Mutations in a minibinder against a glutamine amidotransferase domain-containing protein

The target is a glutamine amidotransferase domain-containing protein from Lactobacillaceae.

Target sequence: MGYVITKSPAKEVGWAPVYRQTTTIPDIPDKLLALHWHEEMFEIPQEAELLFSSDAVKNQGFVMNHRVVGLQFHFEPQDNDVREIVTNDASYIAGTIFKQTATDILKTPVPKENQEAMFQILNYISADK

Starting binder sequence: QYRRPARLFLPAPRGLTYVLQRLPDGRWRLRAYPNREVVEEFRRPSRRPGRILTRAEVLALIR

Structure prediction before any mutation:
């Protein structure tokens, strides 16, 4: 088993779907529109279960031992948080495979189900077993 | 026999990863690691000090 920090196959900045790969955590929709803001990524641990993938990046999230979840994208921002990220880091937006501008990113309302998915994840890893 | 504490790894700005680790009292310890350092944390809970958050503060961070 090994972990590797590498650059993503592509720089991802903006909105793109992620696809749930397992039903281990209950009540997660099979497709969610997530905010991506990264150029680097890690490979999932070999003992981990793949939780989310996207078209461009297979390893978007994992769950391990009922206790550990790692995500390479964001479900947590709300609309004001997205405005703040774009304002504070606008120069980072260029050169991404999503080809989204700051305007494109800001015009997308944050889906309500994203926060609900984060709550399901938090509840799952916090449960006694 | 020890139970491994819950941990949540989330992306953070500037090449960092947030790690939230649940404490026995139900609060959470927040640390940020450079991405190149975070992989060692996947298998082992950290013993390093960090910012201690209540559950309400964690929910505010992730809302």
């Amino acid at each position: 088993m090994g972990y590797v920090i590498t650059k993503s196959p592509a720089k991802e900045v903006g909105w793109a779907p992620v696809y749930r790969q397992t039903t281990t955590i209950p009540d997660i929709p099979d497709k969610l529109l997530a905010l991506h803001w990264h150029e680097e990524m890690f490979e999932i641990p070999q003992e981990a279960e793949l939780l989310f993938s996207s078209d461009a990046v297979k390893n978007q999230g994992f769950v391990m031992n009922h206790r550990v979840v790692g995500l390479q994208f964001h479900f947590e921002p709300q609309d004001n948080d997205v405005r703040e990220i774009v304002t504070n880091d606008a120069s980072y937006i260029a050169g991404t495979i999503f080809k989204q501008t700051a305007t494109d990113i800001l015009k997308t309302p944050v889906p309500k189900e994203n926060q609900e998915a984060m709550f399901q994840i938090l509840n799952y890893i916090s449960a006694d077993k | 026999q020890y139970r491994r504490p819950a941990r949540l790894f989330l992306p953070a700005p500037r090449g960092l990863t947030y790690v939230l680790q649940r404490l026995p009292d139900g609060r959470w310890r927040l640390r940020a690691y450079p991405n190149r350092e975070v992989v060692e944390e996947f298998r082992r809970p950290s013993r390093r000090p960090g910012r201690i958050l209540t559950r309400a503060e964690v929910l505010a961070l992730i809302r």

However plausible they seem, the structures and binding effects described here are computed predictions, not measurements.

1. Problem: In the starting design, our first reference, L8 lies in the binder's first strand and rests against target V69. Is L8F predicted to make this a weaker binder? Solution: Yes, far weaker, so the leucine stays. The ring reaches target V69, L71, M118, I121, L122 and I125, but binder L59 loses target L122 and binder V39 loses target I5. Although phenylalanine suits such nonpolar neighbours, its bulk probably disturbs the packing around it.

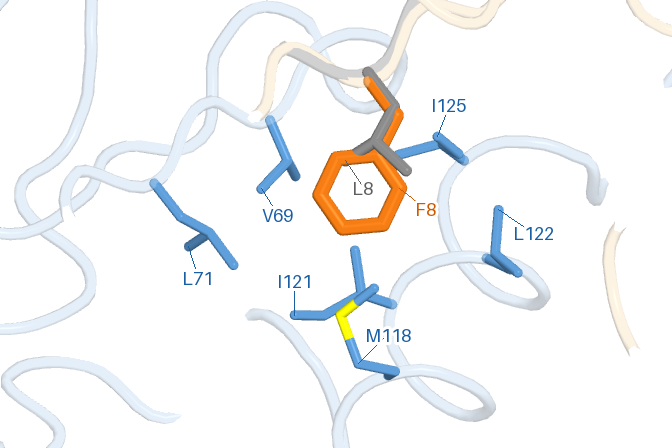
L8F with target V69, L71, M118, I121, L122 and I125, showing the old side chain in gray, the new one in orange and the target's residues in blue. Each close-up shows one of several predicted models, with close polar atoms joined by dashes; the text goes by what most predictions agree on, which may be fewer bonds.

2. Problem: Binder R22, in the second strand, touches target S126 and hydrogen-bonds to its backbone. How should the R22H variant rank against the reference? Solution: About level in predicted binding, and the reference stands. Histidine still touches S126 but makes no hydrogen bond, and some packing shifts elsewhere, mostly along the binder's first helix. The bond seems to be worth little, perhaps because water can replace it.

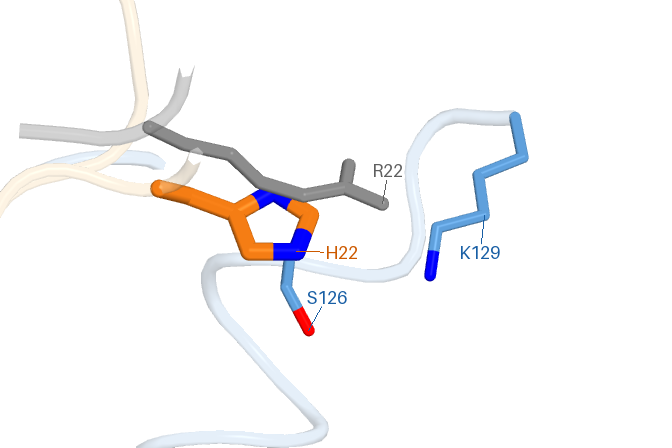
R22H beside target S126 and K129.

3. Problem: Binder L59, in the second helix, lies against target F119 and L122. How would L59V change the interaction? Solution: It likely wouldn't change predicted binding, and L59 is retained. Valine keeps target F119 and trades L122 for Q115. This part of the target helix apparently accepts either aliphatic side chain.

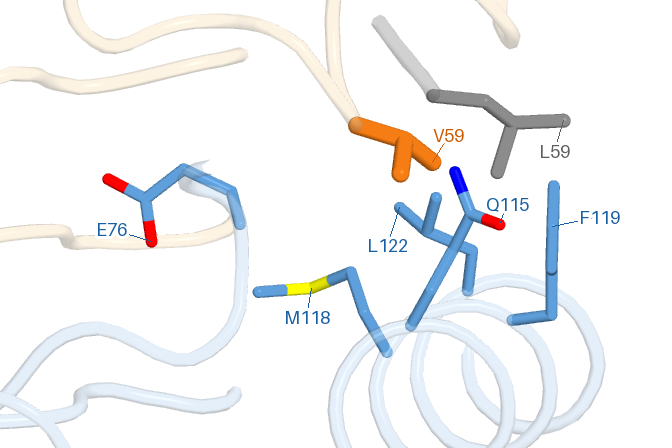
L59V, with the old binder laid onto the new pose, near target E76, Q115, M118, F119 and L122.

4. Problem: Binder L61, also in the second helix, only grazes target E76. What consequence does L61A have for binding? Solution: Predicted binding becomes stronger, and the L61A design is the new reference. The alanine has no lasting contact with the target. Elsewhere, binder F42 gains target M64, binder L59 gains target Q115 and binder R63 gains target E76, while binder R7 and V39 lose their packing against target V68 and I5, respectively. Removing a bulky nonpolar group near an acidic residue may let the helix settle better, so the benefit is probably indirect.

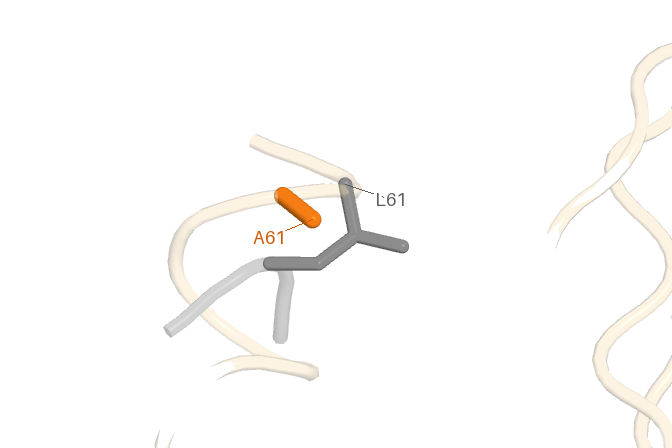
L61A on the binder, with no target residue close enough to be drawn.

5. Problem: Binder R7, in the first strand, makes backbone hydrogen bonds to the backbone of target R67 and V69. Does R7Y make this a weaker binder in the prediction? Solution: Yes, weaker, and the reference keeps R7. Tyrosine preserves the strand pairing and adds contact with target V68, while binder A6 gains target R67. However, binder F42 comes away from target P45, F62 and M64. Losing that nonpolar patch plausibly outweighs the local gains.

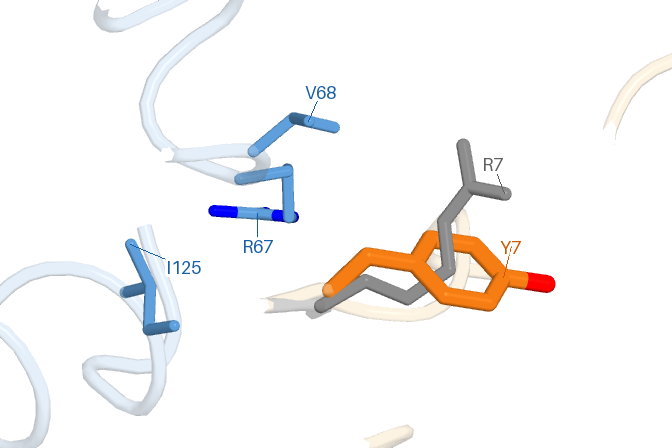
R7Y alongside target R67, V68 and I125.

6. Problem: Binder F9 sits against target V68, and its backbone pairs with target V69 and L71. Where should the F9I variant rank against the reference? Solution: Below it in predicted binding, so the mutation is dropped. Isoleucine keeps the backbone bonds but touches target Y3 and F42 in place of V68, and the binder's own F42 loses target P45 and F62. Isoleucine generally suits strands, yet its short, branched shape probably cannot fill the space of a flat ring.

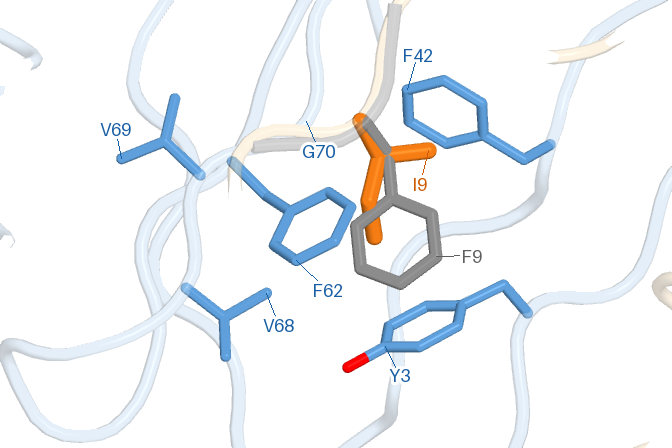
F9I among target Y3, F42, F62, V68, V69 and G70.

7. Problem: Binder P11, further along the first strand, contacts target Q72, F73 and H74. How would P11Q alter the interaction? Solution: Computed binding is about the same, and the proline stays. Glutamine has the backbone NH that proline lacks, and it pairs with the backbone of target L71. It also touches target Q72 and makes a backbone hydrogen bond to H74. The new bonds may merely compensate for the packing lost on F73 and H74 and for proline's rigidity.

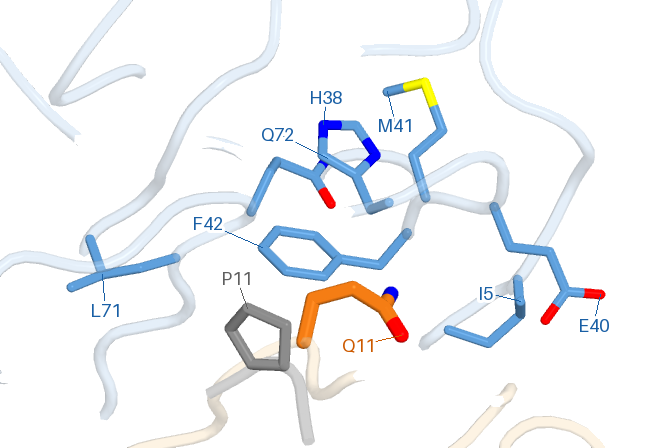
P11Q with target I5, H38, E40, M41, F42, L71 and Q72.

8. Problem: Binder V58, in the second helix, makes only light contact with target L122. What does V58G do to binding? Solution: Predicted binding becomes much weaker, and V58 is kept. Glycine has no stable target contact, and binder L59 loses target Q115. These small changes hardly explain so large an effect. Glycine may destabilize the helix or leave a cavity within the binder.

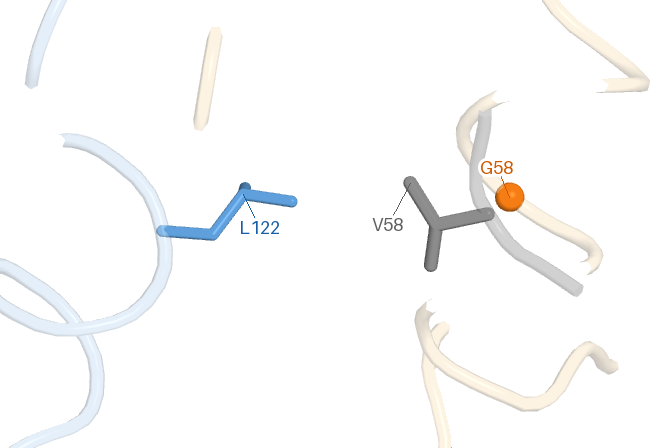
V58G opposite target L122.

9. Problem: Binder A6, in the loop before the first strand, sits against target I125. Is A6F expected to weaken the binder's hold on the target? Solution: Yes, predicted binding is far weaker, and the reference is unchanged. Phenylalanine touches target H66, R67, I125 and K129, and binder L8 gains I125, while binder W28 loses target S126. A large ring among mostly polar and charged neighbours may spoil the close fit that alanine allows, despite the added contacts.

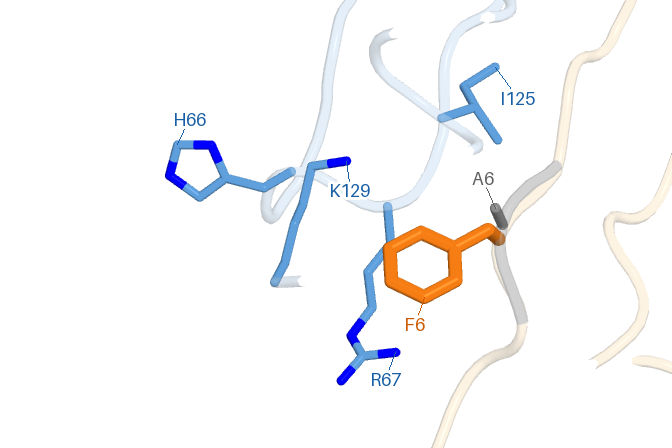
A6F near target H66, R67, I125 and K129.

10. Problem: Binder F9 still rests on target V68, with its backbone bonded to target V69 and L71. How should the F9M variant be ranked? Solution: Far below the reference in predicted binding, so F9 remains. Methionine keeps the pairing but meets target Y3 and F62 instead of V68. Binder N35 and F42 gain packing on target E40 and V68, respectively, and binder R63 loses target Q78. Like isoleucine, methionine is nonpolar yet gives up V68, which suggests that this position needs the shape and rigidity of the ring.

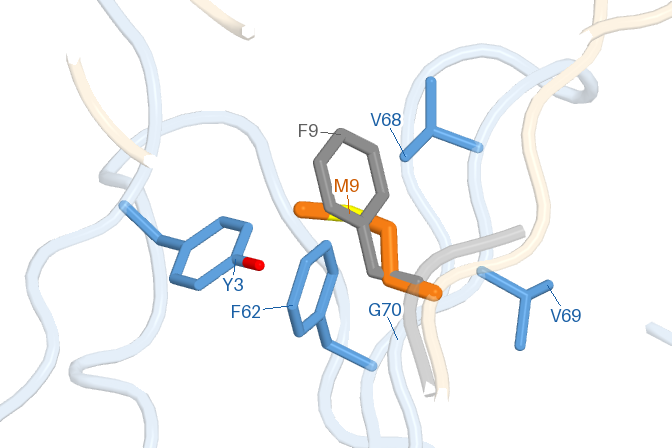
F9M among target Y3, F62, V68, V69 and G70.

11. Problem: Binder V39, in the first helix, leans on target Y3. How would V39S change the interaction? Solution: It is predicted to strengthen it, and V39S joins L61A in the reference. Serine touches target V4 instead, binder F42 gains target G2, and binder R4 forms a backbone hydrogen bond to target R67. A smaller, polar side chain may fit better beside the target's N-terminal loop, although the serine shows no hydrogen bond of its own to the target.

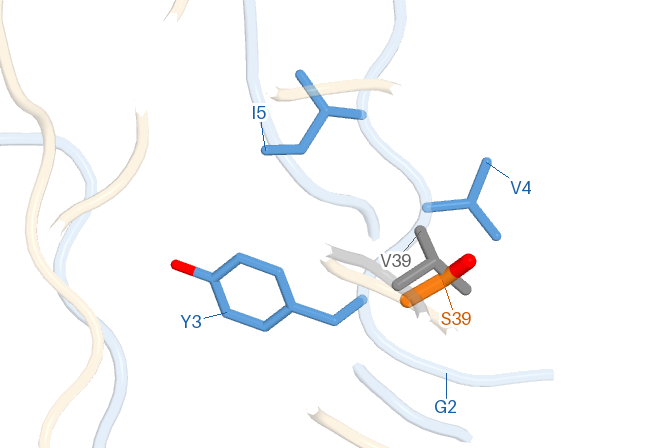
V39S beside target G2, Y3, V4 and I5.

12. Problem: Binder R22 now touches target S126 and hydrogen-bonds to both its backbone and its side chain. What consequence does R22Q have for binding? Solution: Essentially none is predicted, and R22 stays. Glutamine keeps the contact without the hydrogen bonds. Together with the histidine trial, this suggests that those bonds contribute little.

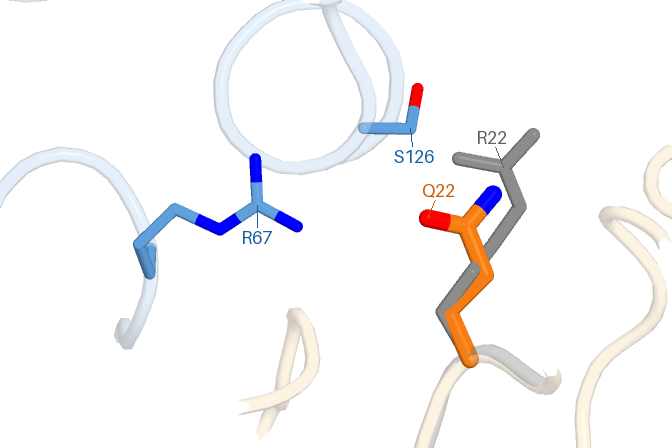
R22Q with target R67 and S126.

13. Problem: R63, the binder's C-terminal residue, lies against target E76, Q78 and D81. It forms a salt bridge with D81 and hydrogen-bonds to target Q115 and the backbone of E76. Does R63L give a weaker binder? Solution: Yes, predicted binding is weaker, and the arginine is retained. Leucine touches target E76, D81 and I85, but its side chain can form none of those polar bonds. Binder R4 also loses its bond to target R67, and binder S39 leaves target V4. This acidic patch probably prefers a positive hydrogen-bond donor.

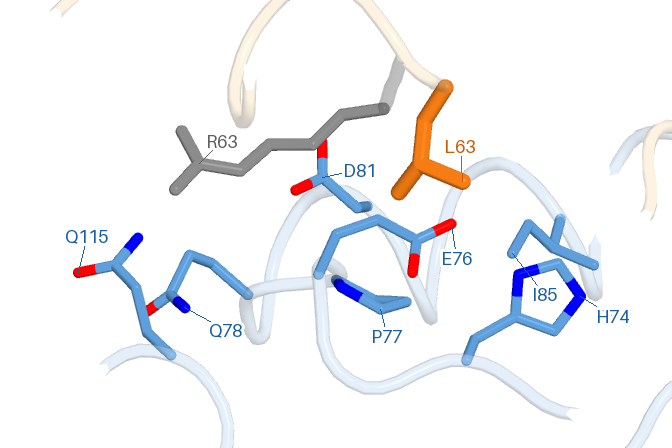
R63L with target H74, E76, P77, Q78, D81, I85 and Q115.

14. Problem: Binder A6 still contacts target I125 from its loop. How should the A6S variant rank against the reference? Solution: Far below it in computed binding, so alanine stays. Serine touches target R67 and I125 and hydrogen-bonds to the backbone of I125. Meanwhile, binder R4 and R63 lose their hydrogen bonds to target R67 and E76, respectively, and binder S39 loses target V4. Satisfying the hydroxyl may pull the binder out of position. Taken with A6F, this suggests that the site needs a residue both small and nonpolar.

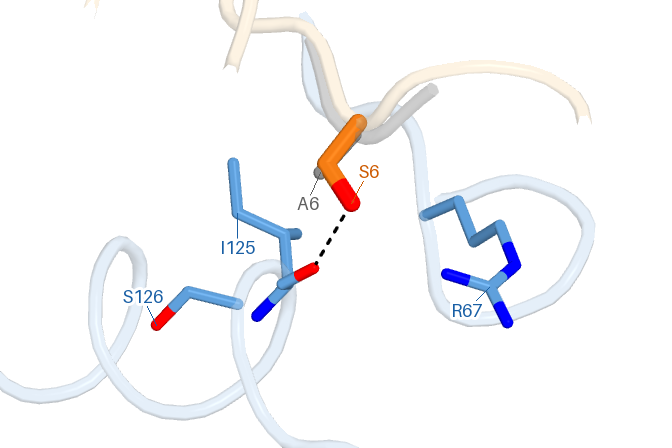
A6S next to target R67, I125 and S126.

15. Problem: In the current reference, binder V58 rests against target L122. How would V58Y affect the interaction? Solution: It is predicted to weaken it greatly, and valine is kept. Tyrosine still touches L122, binder P11 gains target L71, and binder V38 and F42 both gain the target's F42. However, binder F9 loses target Y3, binder L10 loses target M118, and binder R22 loses its bond to the backbone of target S126. Since glycine also fares badly, the position probably needs a medium-sized side chain that fills the space without crowding it.

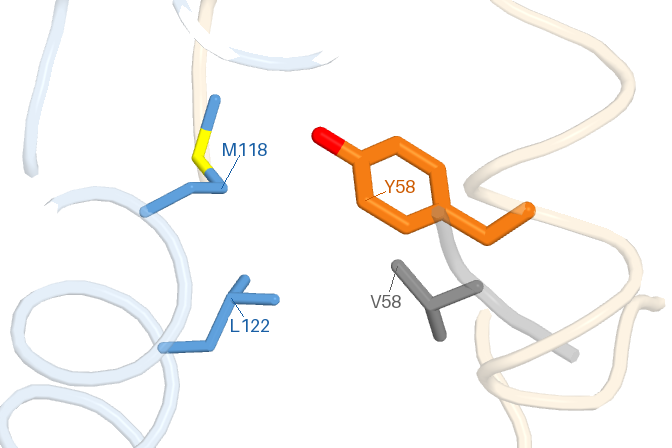
V58Y facing target M118 and L122.

16. Problem: Binder R4, in the N-terminal loop, makes a backbone hydrogen bond to target R67. What does R4Y mean for binding? Solution: Predicted binding becomes weaker, and R4 remains. Tyrosine keeps the backbone bond, while binder S39 loses target V4. The contacts at the mutated position do not explain the decline.

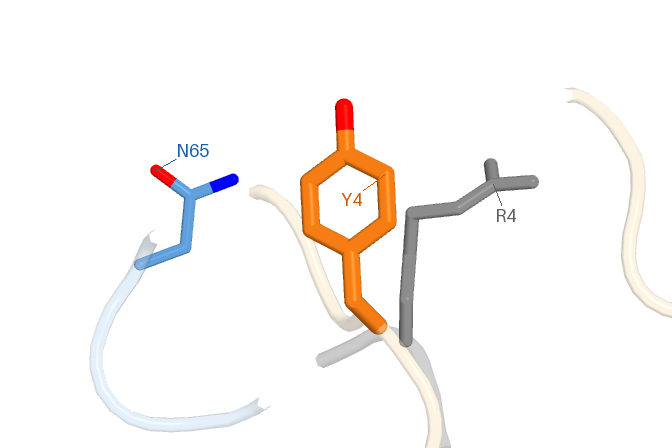
R4Y near target N65.

The best design carries L61A and V39S, and it is predicted to bind far better than the starting design, with a confidently modelled interface.

Final binder sequence: QYRRPARLFLPAPRGLTYVLQRLPDGRWRLRAYPNREVSEEFRRPSRRPGRILTRAEVLAAIR

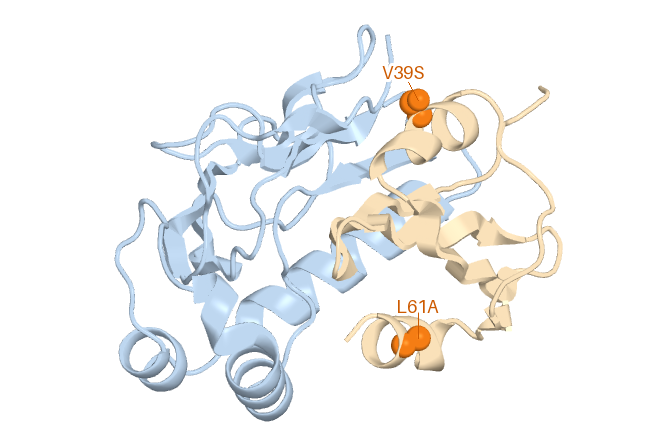
The whole final complex, with the target in pale blue, the binder in pale orange and the side chains changed by L61A and V39S as orange spheres.

The predictions favor a binder whose first strand pairs with the target's, joining the backbones of binder R7 and F9 to target R67, V69 and L71. Side chains matter even when that pairing survives: the preferred binder residues are a small, nonpolar alanine at 6, arginine over tyrosine at 7, leucine over phenylalanine at 8 and an aromatic phenylalanine at 9.

Around the strand, the predictions favor closely fitted nonpolar packing. Binder F42 covers target Y3, P45, F62 and M64, while binder L10, W28, V58 and L59 meet the target helix bearing M118, F119, L122 and I125. Binder position 58 does best with the moderate bulk of valine, and position 63 with an arginine facing target E76 and D81. Smaller residues are favored at binder positions 39 and 61, whereas 11, 22 and 59 tolerate the replacements tried.

The changes to avoid, by these predictions, are new aromatic rings at binder positions 4, 6, 7, 8 and 58, serine at 6, glycine at 58, and loss of the ring at 9 or the arginine at 63. Extra contacts at a mutated residue are a poor guide by themselves, because they often come with losses elsewhere in the interface.